Sequence substitutions in a minibinder against Skp

The target was the outer membrane chaperone Skp (OmpH) from Leadbetterella byssophila.

Target sequence: MKKTIFTLLFTLIGLSTIAQAKKVTVAYIFEDYIFENYNGVKKLNEELQKKQEEYQTAFNKIALEYQDANVKYQESMKNIANETSESINSKLKKVQELRAAAEQQQKDAEKELQEYMGVNIARVKNEIKAAAEKVSQQKGFQYVLTRNKADTPMSPYRVVLYTKDTAVPNISDEVLKILNGK

Starting binder sequence: MSEEMKKFVSFLIRRQRLTILALEELAKDSDGDDEKAEEEAKIVKEIFKKFFKKMFKLFFLLF

Predicted complex (target, then binder):
Amino acid sequence: MKKTIFTLLFTLIGLSTIAQAKKVTVAYIFEDYIFENYNGVKKLNEELQKKQEEYQTAFNKIALEYQDANVKYQESMKNIANETSESINSKLKKVQELRAAAEQQQKDAEKELQEYMGVNIARVKNEIKAAAEKVSQQKGFQYVLTRNKADTPMSPYRVVLYTKDTAVPNISDEVLKILNGK
Amino acid sequence: MSEEMKKFVSFLIRRQRLTILALEELAKDSDGDDEKAEEEAKIVKEIFKKFFKKMFKLFFLLF
Repeated sequence: MKKTIFTLLFTLIGLSTIAQAKKVTVAYIFEDYIFENYNGVKKLNEELQKKQEEYQTAFNKIALEYQDANVKYQESMKNIANETSESINSKLKKVQELRAAAEQQQKDAEKELQEYMGVNIARVKNEIKAAAEKVSQQKGFQYVLTRNKADTPMSPYRVVLYTKDTAVPNISDEVLKILNGK
Repeated sequence: MSEEMKKFVSFLIRRQRLTILALEELAKDSDGDDEKAEEEAKIVKEIFKKFFKKMFKLFFLLF
């Protein structure tokens, strides 16, 4: 009985030592690292660049038509005695319409790109959040903080002022694995 | 949509027009050499693609 009680006491002391082991409830991600390695971001960047090229092509078509119409109008103005009033006014109207079309195309492109970026950036950020939640549910994290590996002039919104990196898990790779379907 | 995002997008679209104007000036300077003008246009296009990605990254990380 005394040996059994002594053995239970050593076992209980050992369990208390194990129970005092650090419990980590905070993790972090490097959002700049995720940006560079998430295929969904890579795809969004490509889609944005394609849209911008399409806007450029549409603008160039209108700009060339405007230039041609303007040359024809200026030529008619140099030889106005050989032109009818209706012909001059028709050419002027075409120049004015093409200028307005070029300006409207720029306004439409700005609006469309603003809406597209707003929706798709928000979607991508929610996907990152959901992946971080999934890792956190699996590993028992209560908080996931965002960080950036690189200093940038545009990083005035740093949340983490200090971390002991050896004590706080970096879950960027686990989050990225979920995001990329691995 | 934030006012900063509207300004950023407006800058990107207006820069696209300025890039076109620069390509037209380069074509004039190439003395009718279509191969040289096409190569110069490729270089400017690639520079703009890299610039766009950098600005997109900065905007993405801000918000």

All structures and all effects of sequence changes were computed by a predictive model, not measured.

Relative to the starting design, our first baseline, A41L was predicted to disfavor complex formation. Ala41, in the binder's second helix, had no consistent contact with the target, and the leucine variant could not be placed reliably, so the contacts offered no explanation. The substitution was dropped.

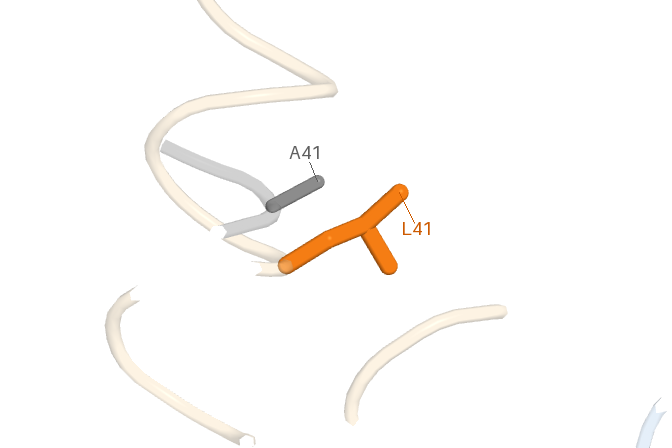
A41L laid onto the baseline pose, with the old side chain gray and the new one orange; target residues, blue in the close-ups, are too distant to appear here. Here and below, any dashes link polar atoms that lie close in one sampled model; the text counts only contacts that most of the models share.

The I20V/E24F/K45R variant performed far better than the baseline in the model, and replaced it. In the binder's first helix, Glu24 had made no lasting contact, whereas Phe24 lay against target Ala63 and Leu64. A turn away, Val20 kept the isoleucine's contacts with target Gln56 and Asn60 and added Phe59, which binder Leu21 now reached too. In the second helix, Arg45 gave up the salt bridge from Lys45 to target Glu53. Better coverage of a nonpolar patch probably outweighed that loss, though no single substitution could be credited.

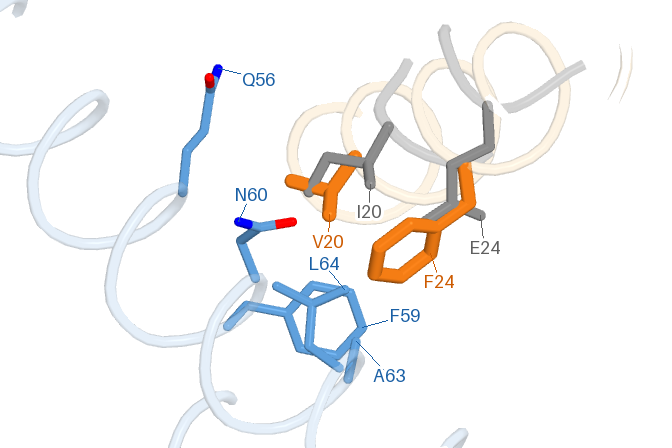
I20V and E24F beside target Gln56, Phe59, Asn60, Ala63 and Leu64.

Following F59M/F60V/F63M, the target was expected to be bound far more weakly, so the baseline stood. Near the binder's C terminus, Phe60 had nestled among target Glu31, Phe35, Ile121, Val124, Lys125 and Ile128. Binder Phe59 had covered target Met117 and Ile121, while binder Phe63 only grazed the surface. The variant gave no dependable pose. I suspect valine was too small to fill the site at position 60, but all three rings were removed together.

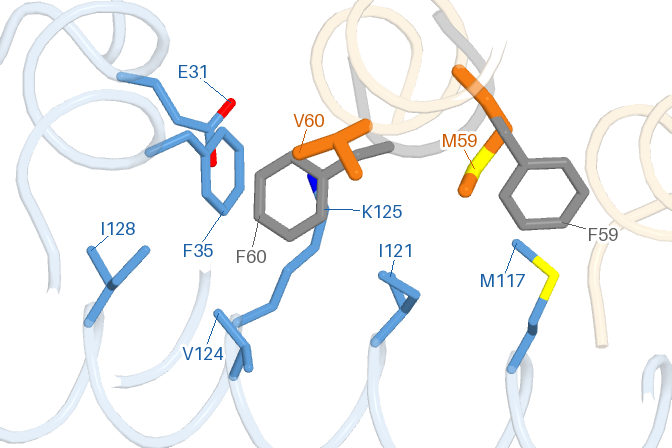
F60V and F59M with target Phe35, Met117, Ile121, Val124 and Ile128.

By the model's reckoning, S10K/R17Y was a much weaker binder than the baseline, and it was set aside. In the first helix, Tyr17 still lay against target Phe59 and Gln106 but lacked the arginine's hydrogen bond to Gln106. Lys10 leaned on target Glu110, which the serine had only brushed, without forming a salt bridge. Farther off, binder Lys53 lost its salt bridge to target Glu36. The added packing may have been a poor exchange for these polar interactions.

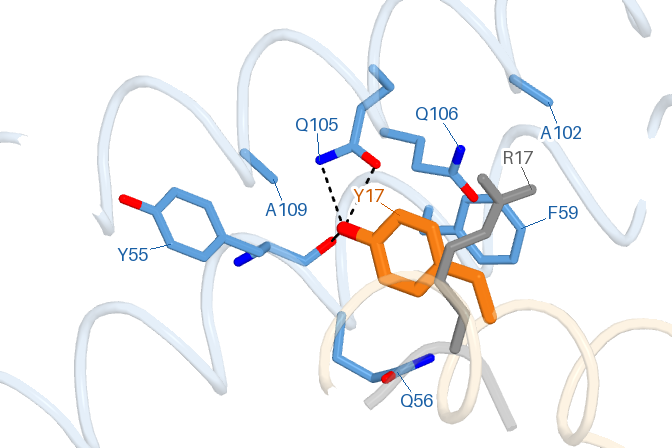
R17Y among target residues including Phe59, Ala102 and Gln106.

With V9T/L12E, predicted affinity fell sharply, and neither substitution was kept. In the first helix, Val9 had rested on target Leu113 and Gln114, and Leu12 had lightly touched target Met117. No reliable complex emerged for the variant. A hydroxyl and a carboxylate are costly to strip of water, which could explain their poor showing beside this largely nonpolar surface.

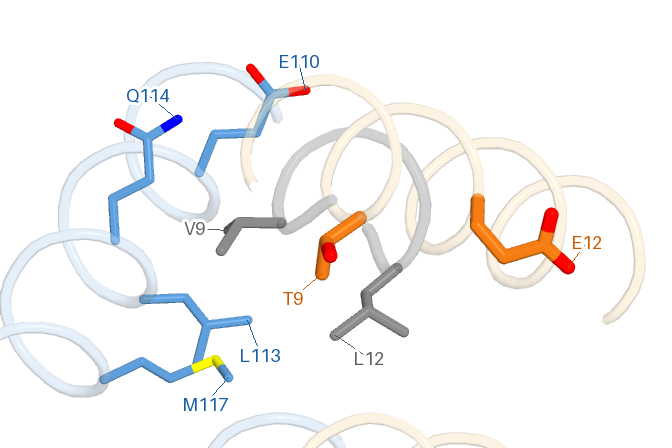
V9T and L12E laid onto the baseline pose, with target Glu110, Leu113, Gln114 and Met117.

V20A/K57Q/L62W seemed in the model to disfavor complex formation, leaving the baseline unchanged. The shorter Ala20 retained target Phe59 but let go of Gln56 and Asn60. In the second helix, Gln57 stayed against target Phe35 but made a hydrogen bond to Glu36 where the lysine had made a salt bridge. Trp62 covered target Ser155 and Pro156, a loop the leucine had scarcely reached, apparently without making up for those losses.

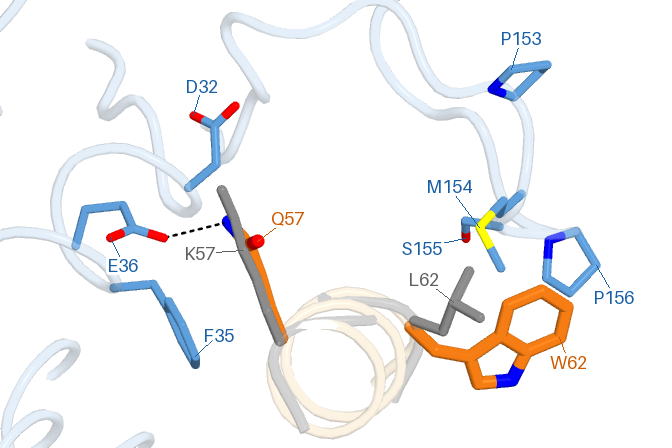
K57Q and L62W with target Phe35, Glu36, Ser155 and Pro156.

The F24G/K49I/F63Y form was predicted to perform far worse than the baseline and was discarded. Gly24 abandoned target Ala63 and Leu64, and glycine also tends to destabilize helices. In the second helix, Ile49 still touched target Gln49 but lost the lysine's backbone hydrogen bond with it and the salt bridge to target Glu53. Binder Tyr63 remained as peripheral as the phenylalanine, making the other two substitutions the likelier causes.

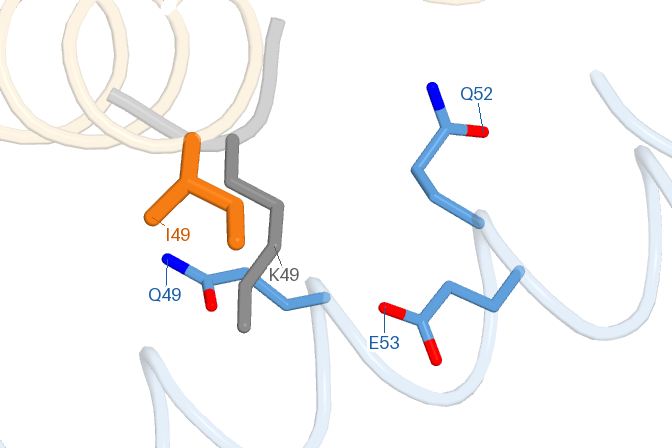
K49I with target Gln49, Gln52 and Glu53.

After K57L alone, the target was expected to be bound less well, so the lysine stayed. Leucine preserved the contact with target Phe35 but could not form the salt bridge to Glu36. This suggested that packing was not enough here: lysine can lay its aliphatic stem against the ring while offering its charge to the neighboring acid.

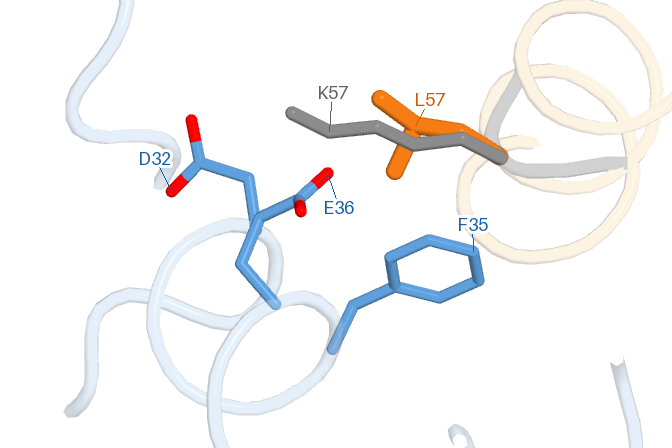
K57L with target Asp32, Phe35 and Glu36.

The model judged Q16L a stronger binder, and it became the baseline. In the middle of the first helix, Gln16 had contacted target Tyr55 and Gln56; Leu16 kept both and added Gln52 and Phe59. A nonpolar side chain probably suited the two aromatic rings better than an amide did. Binder Lys6 and Ser10 also gained hydrogen bonds with target Gln114, and the improvement came despite the loss of the salt bridge between binder Lys53 and target Glu36.

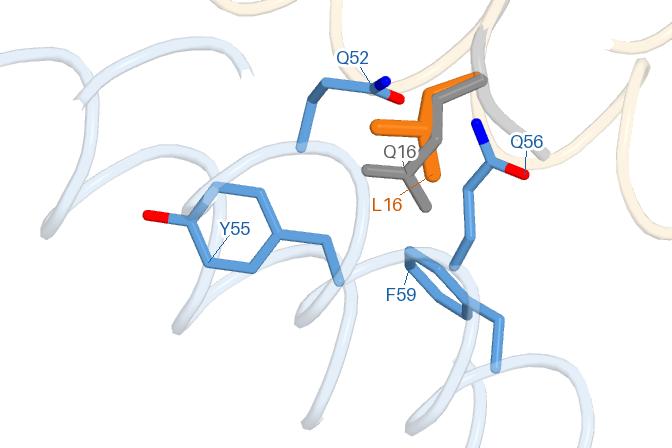
Q16L with target Gln52, Tyr55, Gln56 and Phe59.

K49Q/K57R lowered the computed affinity and was not retained. Arg57 stayed on target Phe35 and paired with Asp32 as well as Glu36. Binder Gln49, however, only skimmed the surface, losing the lysine's packing and backbone hydrogen bond with target Gln49. Either that loss dominated or arginine fitted less well than its extra salt bridge implied.

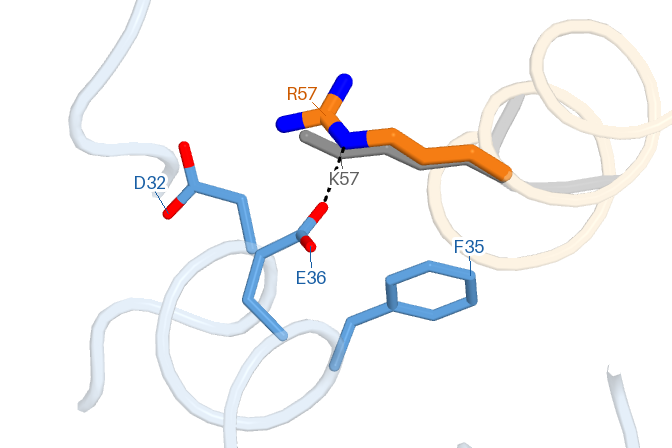
K57R with target Asp32, Phe35 and Glu36.

Relative to the baseline, F24Q/F56L was predicted to disfavor the complex strongly, and it was rejected. Gln24 traded the ring's packing against target Ala63, Leu64 and Gln67 for a hydrogen bond to Asn60. In the second helix, Leu56 kept the phenylalanine's partners, including target Phe35, Leu44, Leu48 and Ile121, and added Met117. Yet the binder shifted, parting its Val9 from target Leu113 and its Ser10 from target Glu110. One or both rings may have helped to seat it.

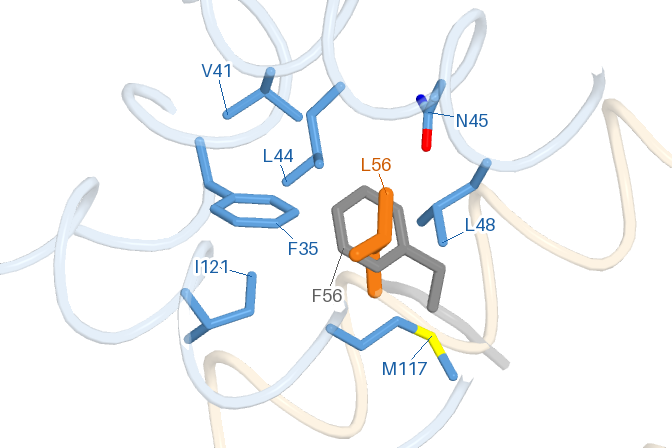
F56L among target Phe35, Leu44, Leu48, Met117 and Ile121.

R17V/F52L/F63S fared far worse than the baseline in the prediction and went no further. Val17 touched target Phe59 and Gln106 but could supply neither the arginine's salt bridge to Glu103 nor its hydrogen bond to Gln106. In the second helix, Leu52 kept target Leu48 but lost Gln52, while binder Ser63, like the phenylalanine, hardly engaged. The lost polar contacts were a plausible cause, though not an isolated one.

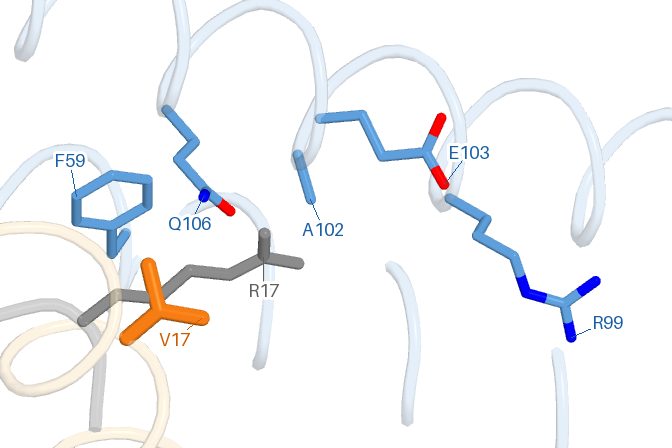
R17V with target Phe59, Arg99, Ala102, Glu103 and Gln106.

Following R17V/K28N/K49Q, modelled binding was again far weaker, and the baseline held. Val17 lost the same polar interactions, and binder Gln49 again loosened its hold on target Gln49. Asn28, like the lysine, merely brushed target Gln67. Two large setbacks sharing R17V strengthened the case for arginine, although K49Q could also have contributed here.

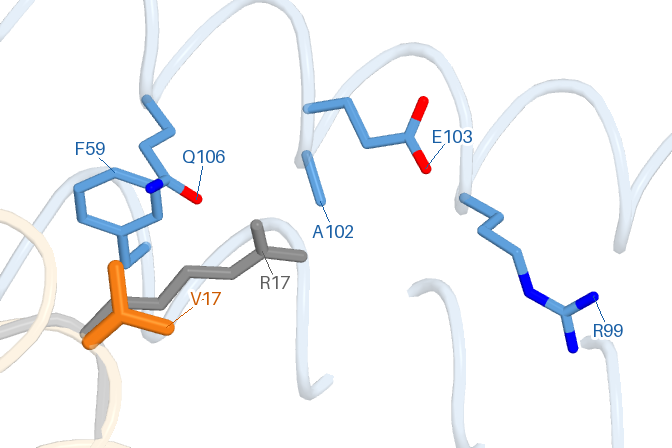
R17V in this variant, beside target Phe59, Glu103 and Gln106.

By the model's estimate, E25A/F48Q/F52L was a much weaker binder, and it too was dropped. Binder position 25 had no stable contact in either form. In the second helix, Phe48 had rested on target Gln52, whereas Gln48 only grazed Gln56. Leu52 kept target Leu48 and Gln52 and added Gln49, but binder Ile13 came away from target Tyr55 and Phe59. Removing two rings a turn apart may have disturbed packing across both helices.

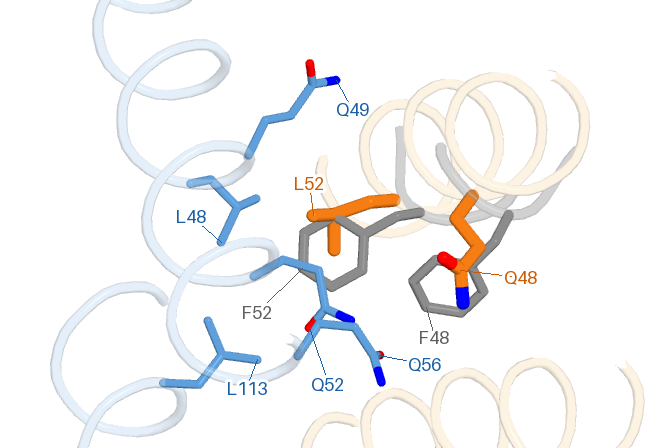
F52L and F48Q with target Leu48, Gln49, Gln52, Gln56 and Leu113.

With A41L/F63S, predicted affinity improved, and both substitutions entered the baseline. Leu41 made a backbone hydrogen bond with target Gln56, where alanine had made no steady contact, and binder position 63 remained marginal. Binder Met1 gained target Met117 and Gly118, although binder Arg17 lost its salt bridge to target Glu103 and binder Leu16 lost target Gln52 and Tyr55. A41L alone had been unfavorable, so its effect may have depended on F63S or the intervening Q16L, or F63S may have supplied the gain. The contacts did not settle this.

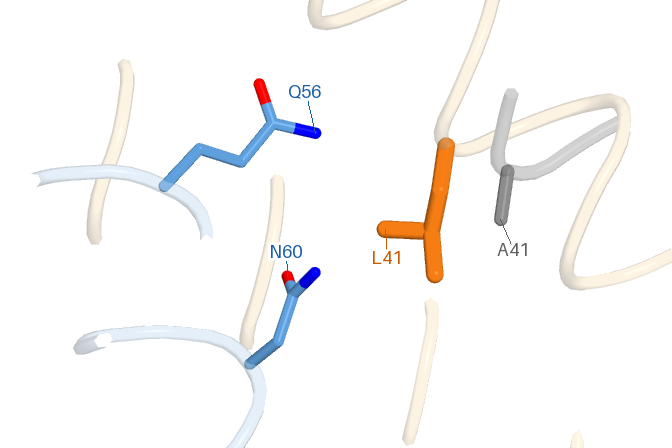
A41L with target Gln56 and Asn60, the old binder laid onto the new pose.

S10A/L58F/F60D was computed to disfavor complex formation severely and was not adopted. The variant could not be positioned with confidence. Binder Ser10 had hydrogen-bonded to target Glu110 and Gln114, which an alanine side chain cannot do, and binder Leu58 had made no regular contact. The likeliest problem was replacing binder Phe60 with a short, charged aspartate at a site lined by target Phe35, Ile121, Val124 and Ile128.

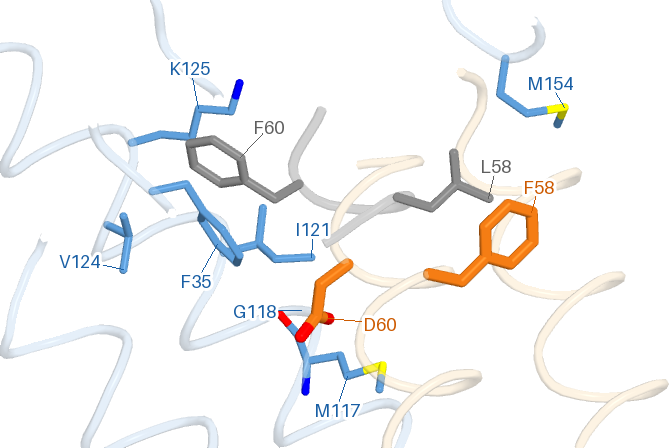
F60D and L58F laid onto the baseline pose, with target Phe35, Ile121, Val124, Lys125 and Met154.

The best design overall carried Q16L/I20V/E24F/A41L/K45R/F63S. It had a confidently modelled interface and was predicted to bind far better than the start.

Final binder sequence: MSEEMKKFVSFLIRRLRLTVLALFELAKDSDGDDEKAEEELKIVREIFKKFFKKMFKLFFLLS

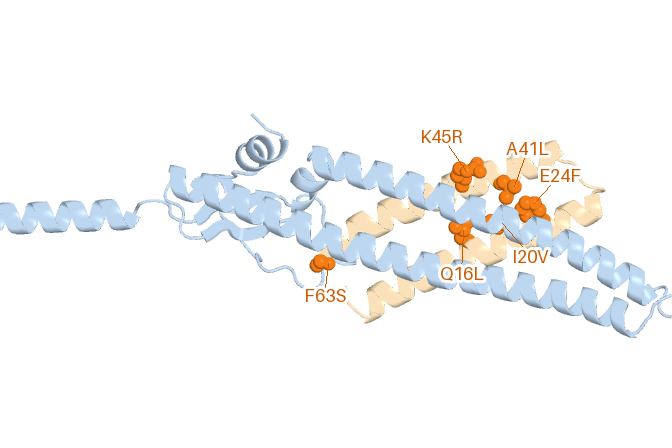
The whole final complex, with the target pale blue, the binder pale orange and side chains that differ from the start as orange spheres.

The predictions favored a long nonpolar face spread over both binder helices. On the first, that meant Val9 and Ile13 against target Leu113, Leu16 and Val20 against target Phe59, and Phe24 over target Ala63 and Leu64. On the second, it meant phenylalanines at 48 and 52 beside target Gln52, and at 56, 59 and 60 across the surface formed by target Phe35, Leu48, Met117 and Ile121. Around this face, the favored designs kept long, basic side chains that both packed and made polar contacts: Arg17 with target Gln106, Lys49 with target Gln49 and Glu53, and Lys57 with target Glu36.

The predictions argued against shrinking those aromatic residues, putting polar or acidic groups into the nonpolar face, or replacing those basic side chains, whereas the ring at binder position 63 was dispensable. The preferences for Leu16 and Lys57 rested on single substitutions; the others were inferred from grouped substitutions or contacts alone and were less certain.